Side-chain swaps in a minibinder against a gammaproteobacterial phosphohydrolase

The binder covered a largely hydrophobic patch on the phosphohydrolase, formed by two helices and an adjoining loop. All structures and outcomes here were computed, and none was checked by experiment.

Target sequence: MSASWILTQSGTQFDLLAPEASMVVMDDIAHALANICRFAGYTQTHYSVGQHSVMASHLVPPADALHALLHDAAEAYVGDMVSPLKDLLPGFKAIEARIWMAIAARFEIAEQMPASIKEVDLVLMATERRDLLPPGSPWPSLEGIQPLPNRIVPWAPAFTRWAFKRRFRQLVRFSADNAQLRQGAAAAEA

Starting binder, 63 residues: DDFDMDAFVKNLEAKMSDDEREKFKKYLDKRDAENRDEFFEFVYVFLIRSFFDGDDDDFDDDD

In silico complex, binder last:
Amino acid sequence: MSASWILTQSGTQFDLLAPEASMVVMDDIAHALANICRFAGYTQTHYSVGQHSVMASHLVPPADALHALLHDAAEAYVGDMVSPLKDLLPGFKAIEARIWMAIAARFEIAEQMPASIKEVDLVLMATERRDLLPPGSPWPSLEGIQPLPNRIVPWAPAFTRWAFKRRFRQLVRFSADNAQLRQGAAAAEA
Amino acid sequence: DDFDMDAFVKNLEAKMSDDEREKFKKYLDKRDAENRDEFFEFVYVFLIRSFFDGDDDDFDDDD
Repeated sequence: MSASWILTQSGTQFDLLAPEASMVVMDDIAHALANICRFAGYTQTHYSVGQHSVMASHLVPPADALHALLHDAAEAYVGDMVSPLKDLLPGFKAIEARIWMAIAARFEIAEQMPASIKEVDLVLMATERRDLLPPGSPWPSLEGIQPLPNRIVPWAPAFTRWAFKRRFRQLVRFSADNAQLRQGAAAAEA
Repeated sequence: DDFDMDAFVKNLEAKMSDDEREKFKKYLDKRDAENRDEFFEFVYVFLIRSFFDGDDDDFDDDD
């Protein structure tokens, strides 16, 4: 059998078929997502999954922000595959799901995605469509979705990598503080 | 990659007011400094504020 692992930027052998939390490195995710173009690379300039993820984390409620930042993190290991192609490749979704489970375990977050992320992805997609893609026919999936009022400025990859890690550190600290507050409240009620 | 960063800086400056450019100039020397965190922090705050809410001054607390 051929090897089922890839070598990441940190030198980790990431097993695509049996991923484990210990294989997940935040710097690998930030590096890869800053360099992976959205829309199969058909934006007019480089526009990354990393930038999209940071922006999404600012649009959801604060309690959902870490999930929003990481919602496409599995793409750091399998790339950004468009949905019509996924539908033609049985088993890819299962591979993606297992990678996500390893990511969620590594960062101690729930595997279930908050519903807010779906809404935010549509709003961002409408904004990205308006600002970054060539003019064309309306997309049925965006019907009734209002883009954000301000124009997207694509970020340089070096800045995106830094920004992703900066946002991650902020949100991990925020989650830890909230967990401490909830633990204190539960103890007081007991 | 200096080329992508130079183009990014040009695009940022094009979207700034004169007052914002004056503040931005103070951080440009730090773009090539040993620690780029101060430069990138300024850029991050500017981008998030200008994109999501130009009226929100949470990052600049008044005492």

The binder's third helix lay across the target's Met55, His58, Phe159 and Trp162, while its first helix met the target loop from Val153 to Pro157. Each round was compared with the baseline, the best design up to that point.

Round 1. With F40A and E41R, the binder was predicted to bind far less avidly. Its Phe40 had packed on the target's Ala158, Phe159 and Trp162, and its Glu41 had formed a salt bridge with the target's Arg166. No reliable pose emerged. Lost packing, charge repulsion or both could have been responsible.

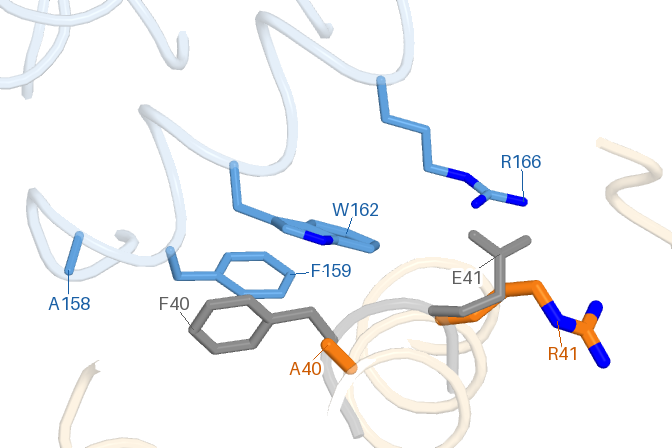
F40A and E41R near target Ala158, Phe159, Trp162 and Arg166, with old side chains gray, new ones orange and target residues blue. These views use one predicted model apiece and draw its polar contacts as dashes; the discussion ignores those that don't recur across predictions.

Round 2. Predicted binding after F52W: essentially unchanged. In the third helix, Phe52 had rested on the target's Met55, His58 and Leu59. Tryptophan kept the latter two, while the binder's Phe51 lost its backbone hydrogen bond to target Asn150. The larger ring brought no evident benefit and was not kept.

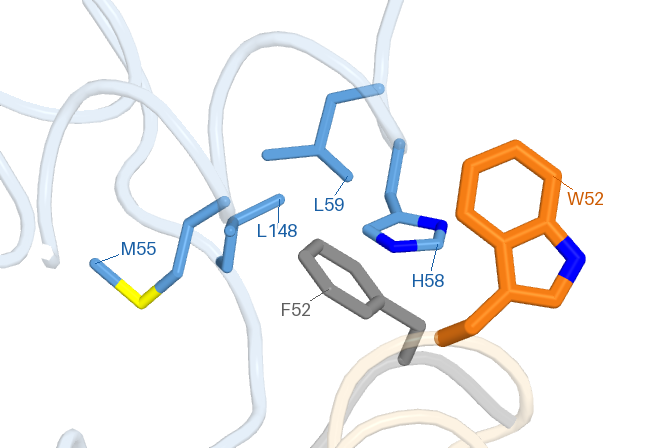
F52W beside target Met55, His58, Leu59 and Leu148.

Round 3. M5Y vs. the baseline: weaker in the prediction. Met5, in the first helix, had packed on the target's Ala156, whereas tyrosine found no lasting contact. The rigid ring may have suited this edge less well than a flexible chain.

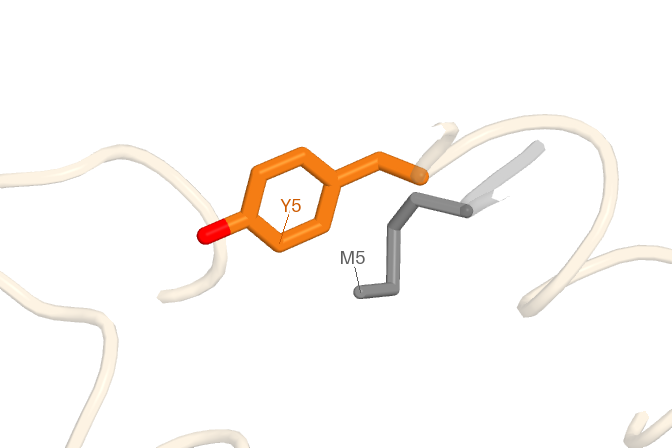
M5Y, with the old binder laid onto the new pose and no target residue near enough to draw.

Round 4. With D37V and E41F, the binder was expected to hold the target much less tightly. These third-helix acids had supplied a hydrogen bond to the target's Trp162 and the salt bridge to its Arg166, respectively. Hydrophobic replacements could make neither, and the model settled on no dependable pose.

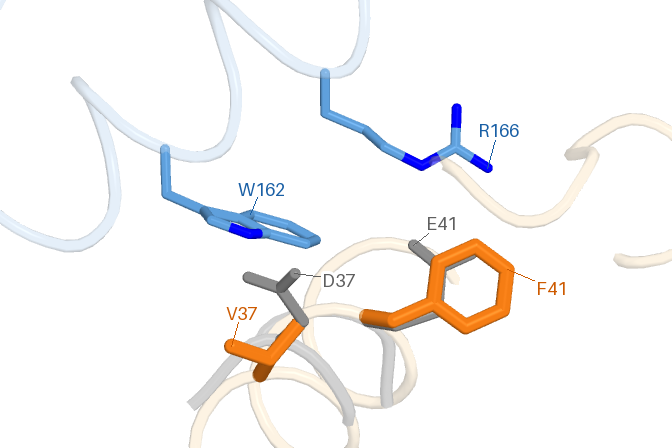
D37V and E41F near target Trp162 and Arg166.

Round 5. Modelled binding after D37S and E41V: sharply reduced. Serine left binder position 37 polar, but both negative charges were again gone and the pose was again uncertain. The two swaps' effects could not be separated here.

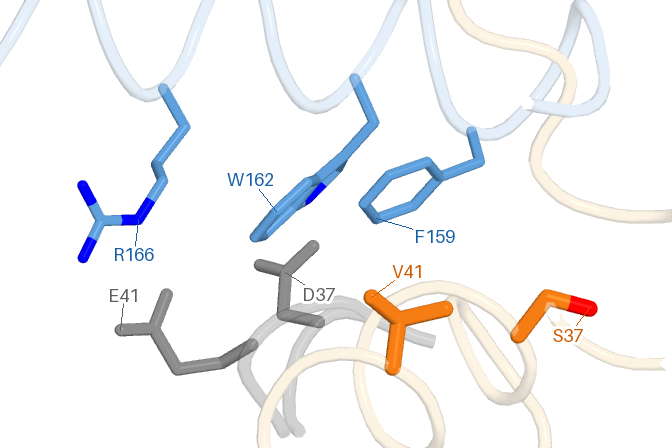
D37S and E41V laid onto the earlier design's pose, near target Phe159, Trp162 and Arg166.

Round 6. F51D vs. the baseline: far weaker, as computed. Phe51, late in the third helix, had nestled among the target's Met55, Leu148, Asn150, Arg151 and Ile152. Aspartate only grazed Asn150 and Arg151, the pose shifted, and binder Phe8 left target Trp155. A small, charged group seemed a poor fit for this mostly nonpolar pocket.

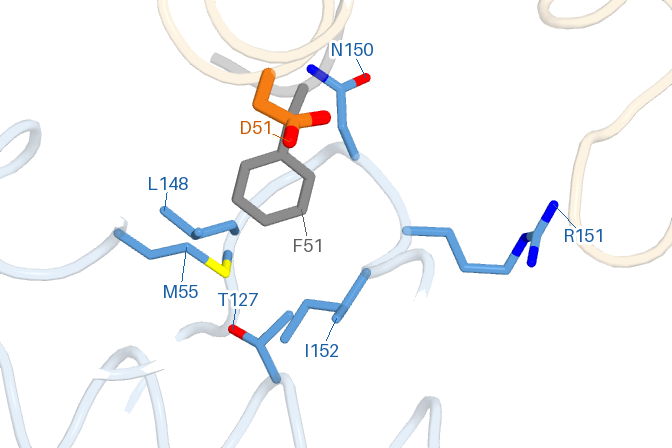
F51D among target Met55, Thr127, Leu148, Asn150, Arg151 and Ile152.

Round 7. With E41V alone, the binder was predicted to bind far less avidly. Glutamate had packed on the target's Trp162 and paired with its Arg166; valine gave no trustworthy pose. Losing this acid was therefore enough, and it may have accounted for much of the decline in rounds 1, 4 and 5.

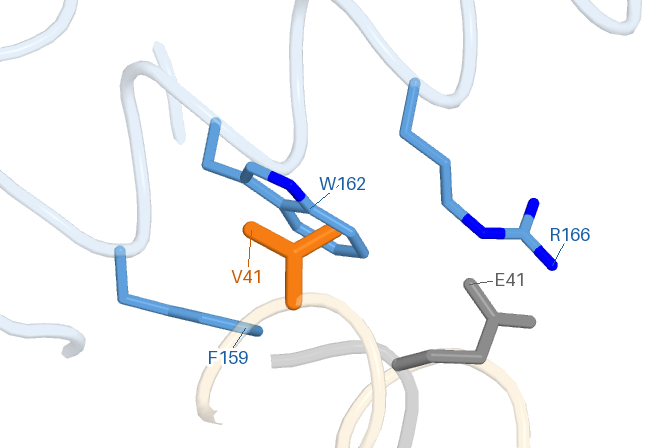
E41V laid onto the earlier design's pose, near target Phe159, Trp162 and Arg166.

Round 8. Predicted binding after V43M and F52S: reduced. Methionine retained the binder's contact with target Phe159, but serine merely brushed His58, giving up Met55 and Leu59. Binder Phe51 also parted from target Asn150. The lost ring at 52 looked the likelier cause, though it was not tested alone.

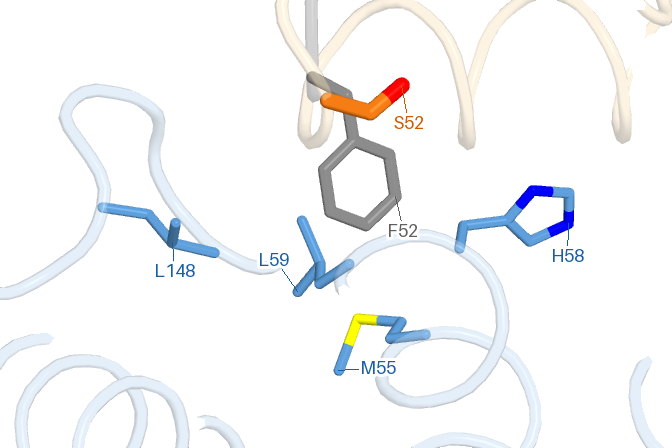
F52S beside target Met55, His58, Leu59 and Leu148.

Round 9. Y44F vs. the baseline: much weaker in the model. Midway along the third helix, Tyr44 had packed against the target's Val54, His58, Phe159, Trp162, Ala163 and Arg166, and hydrogen-bonded to His58. Removing just the hydroxyl left no convincing pose, suggesting that this bond anchored the ring.

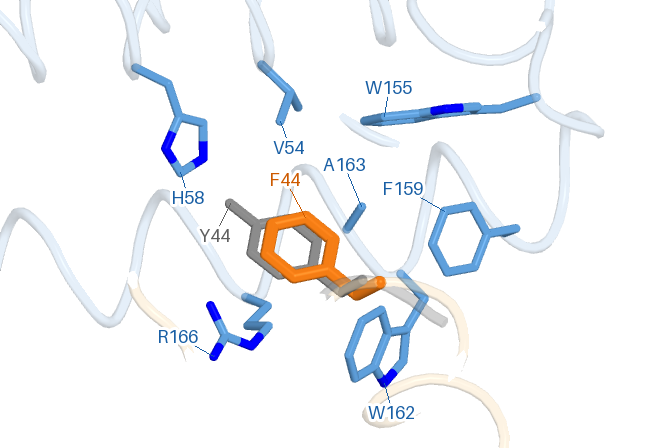
Y44F among target Val54, His58, Trp155, Phe159, Trp162, Ala163 and Arg166.

Round 10. With M5F and F51M, the binder was expected to bind far more weakly. Phe5 lost the contact with target Ala156, which binder Phe3 picked up. Met51 kept Met55 and the backbone bond to Asn150 and reached Leu59, but left Leu148, Arg151 and Ile152. Binder Phe8 also lost its packing. Either swap could have contributed.

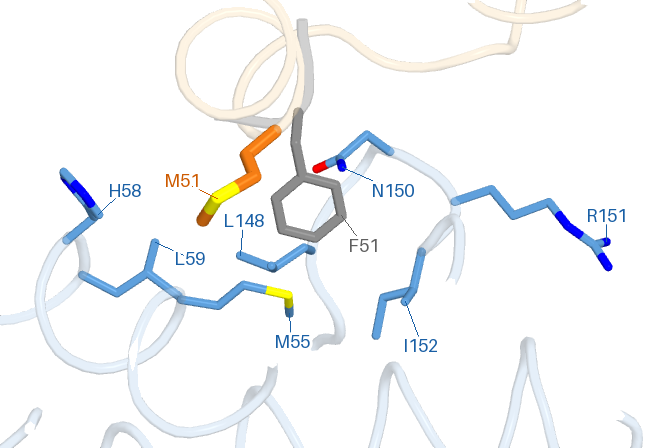
F51M among target Met55, His58, Leu59, Leu148, Asn150, Arg151 and Ile152.

Round 11. Computed binding after F8H: greatly reduced. From the first helix, Phe8 had covered the target's Trp155, Ala156 and Phe159. Histidine made no stable contact, and binder Tyr44 stopped packing on target His58. The more polar ring was probably ill suited to this oily surface.

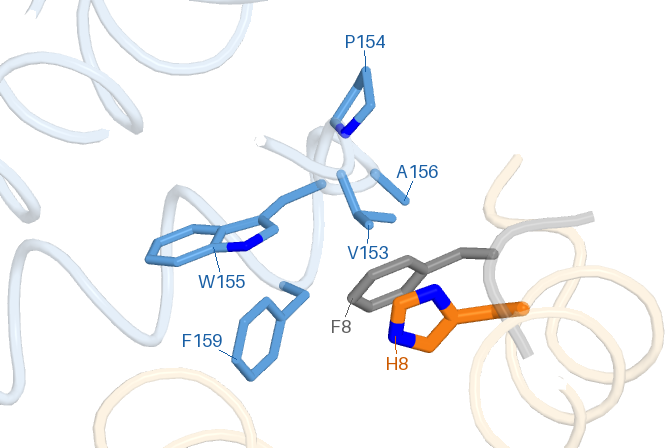
F8H near target Val153, Pro154, Trp155, Ala156 and Phe159.

Round 12. F8D with F40Y vs. the baseline: predicted weaker. Asp8 packed on the target's Ala156 and hydrogen-bonded to its backbone, but gave up Trp155 and Phe159. Tyr40 kept Phe159 and Trp162 without Ala158, and Tyr44 again lost its packing on His58. The new bond apparently did not make up for these losses.

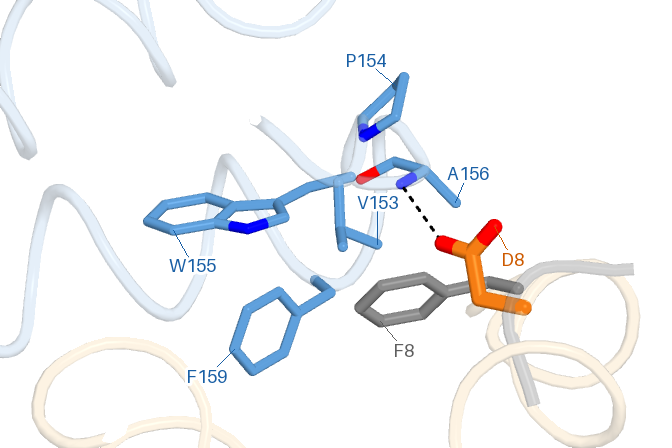
F8D near target Val153, Pro154, Trp155, Ala156 and Phe159.

Round 13. With F8V, the binder was predicted to bind less avidly. Valine only skimmed the target's Pro154 and Trp155, and the binder's Phe40 and Tyr44 lost packing on Ala158 and His58, respectively. Though hydrophobic, valine seemed too short to replace the ring.

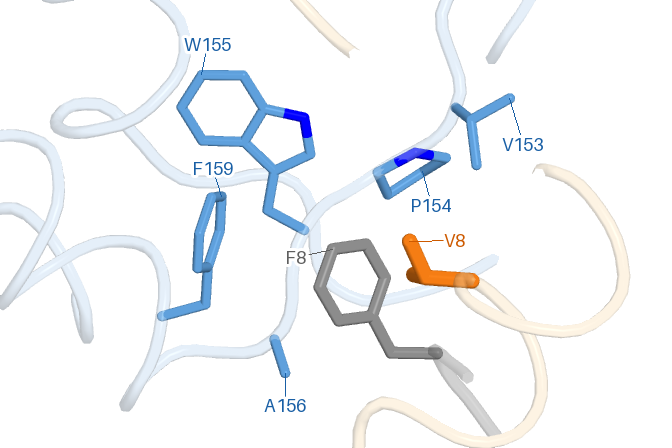
F8V near target Val153, Pro154, Trp155, Ala156 and Phe159.

Round 14. Predicted binding after E20Q and L47Y: improved. Leu47, in the third helix, had packed on the target's Trp155 and Phe159. Tyrosine packed on Met55, Val153 and Trp155 and hydrogen-bonded to the Val153 backbone. Binder Phe8 also reached Val153, and Lys15 bonded to the backbone of target Arg151. Position 20, in the second helix, had no steady contact before or after, so tyrosine was the more plausible contributor, though never isolated. Both swaps entered the baseline.

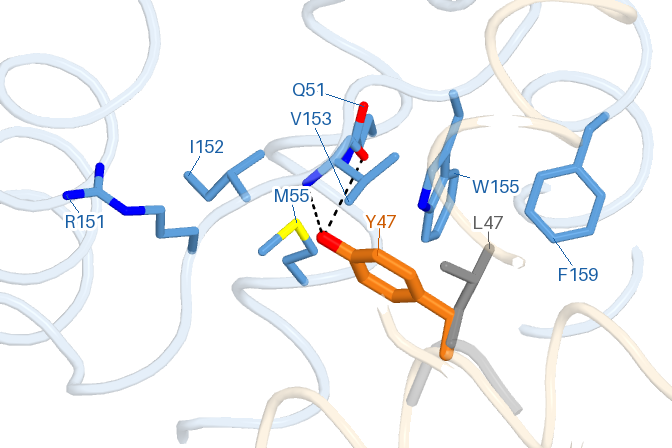
L47Y among target Gln51, Met55, Arg151, Ile152, Val153, Trp155 and Phe159.

Round 15. N11Y with D37L vs. the baseline: far weaker, as modelled. Tyr11 turned a glancing first-helix contact with target Val153 into packing, but leucine could not keep Asp37's hydrogen bond to Trp162. Binder Asp4, Met5 and Phe8 each lost a contact with the target loop. Neither swap could be singled out.

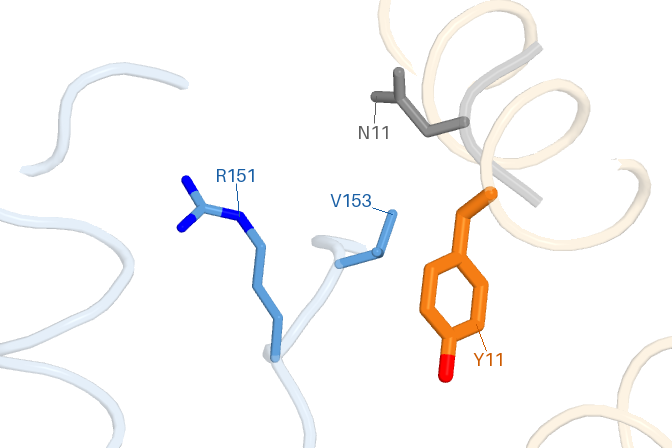
N11Y near target Arg151 and Val153.

Round 16. With F8Y, the binder was expected to bind much less avidly. Phe8 had by now spanned the target's Val153 through Ala156, plus Phe159; tyrosine kept only Ala156 and Phe159. Binder Asp4 and Met5 lost their packing, and Lys15 its bond to Arg151. The added hydroxyl may have unseated the first helix.

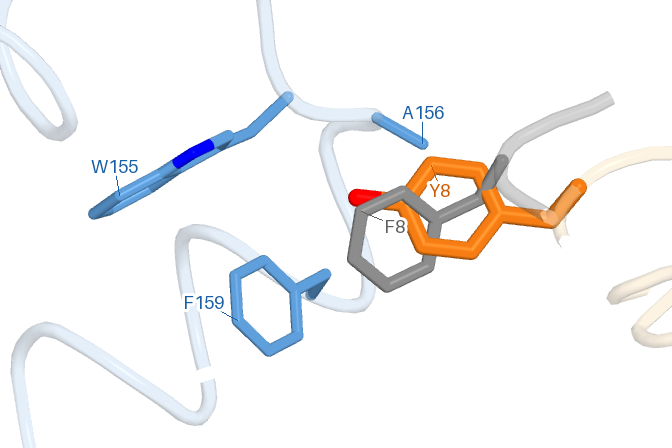
F8Y near target Trp155, Ala156 and Phe159, with the old binder laid onto the new pose.

Round 17. Computed binding after F8M and E41D: about the same. Met8 covered less of the loop but retained the target's Trp155 and Phe159, while binder Leu12 gained Val153. Asp41 preserved both the packing on Trp162 and the salt bridge to Arg166, suggesting that charge mattered more than length there. Neither swap was kept.

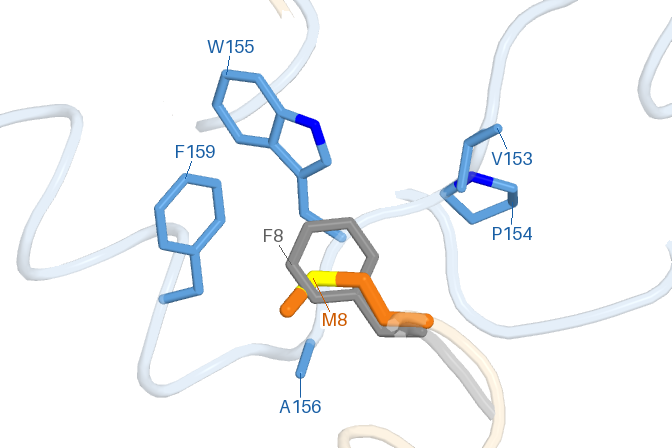
F8M near target Val153, Pro154, Trp155, Ala156 and Phe159.

Round 18. L12Q vs. the baseline: stronger in the prediction. Leu12, in the first helix, had lacked any steady contact. Glutamine packed on the target's Trp155 and hydrogen-bonded to the backbones of Pro154 and Ala156, as an amide able to both donate and accept can do. Binder Lys15 gained Pro154, Met16 gained Val153, and Gln20 bonded to the Arg151 backbone. These gains apparently outweighed the contacts lost by Asp4, Met5 and Phe8, and the swap was kept.

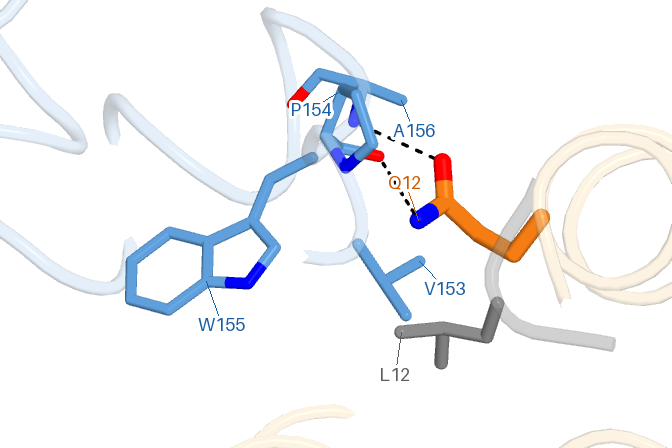
L12Q near target Val153, Pro154, Trp155 and Ala156, with the old binder laid onto the new pose.

The best design carried L12Q, E20Q and L47Y. It was predicted to bind far better than the starting binder, with a confidently modelled interface.

Final sequence: DDFDMDAFVKNQEAKMSDDQREKFKKYLDKRDAENRDEFFEFVYVFYIRSFFDGDDDDFDDDD

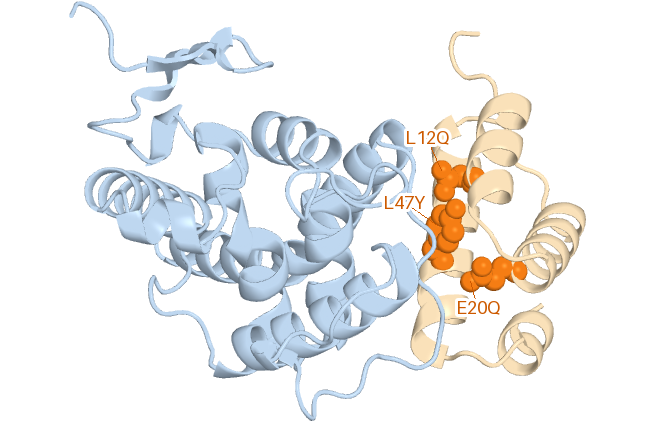
The whole final complex, with the target pale blue, the binder pale orange and side chains that differ from the start as orange spheres.

Overall, the predictions favored a hydrophobic core with well-placed polar anchors. On the binder's third helix, that meant an acid at 41 facing target Arg166, tyrosine at 44 bonded to His58, phenylalanine in the pocket at 51 and an aromatic ring at 52. Asp37 and Phe40 against target Trp162 stayed throughout, though neither was tested alone. Position 8 did best with a sizeable nonpolar side chain, phenylalanine or possibly methionine. Both gains came with new hydrogen bonds to the target's loop backbone, involving Gln12 and, alongside Gln20, Tyr47. The predictions disfavored losing the charge at 41 or the hydroxyl at 44, putting an acid at 51, placing an aromatic ring at 5, and using short or polar side chains at 8.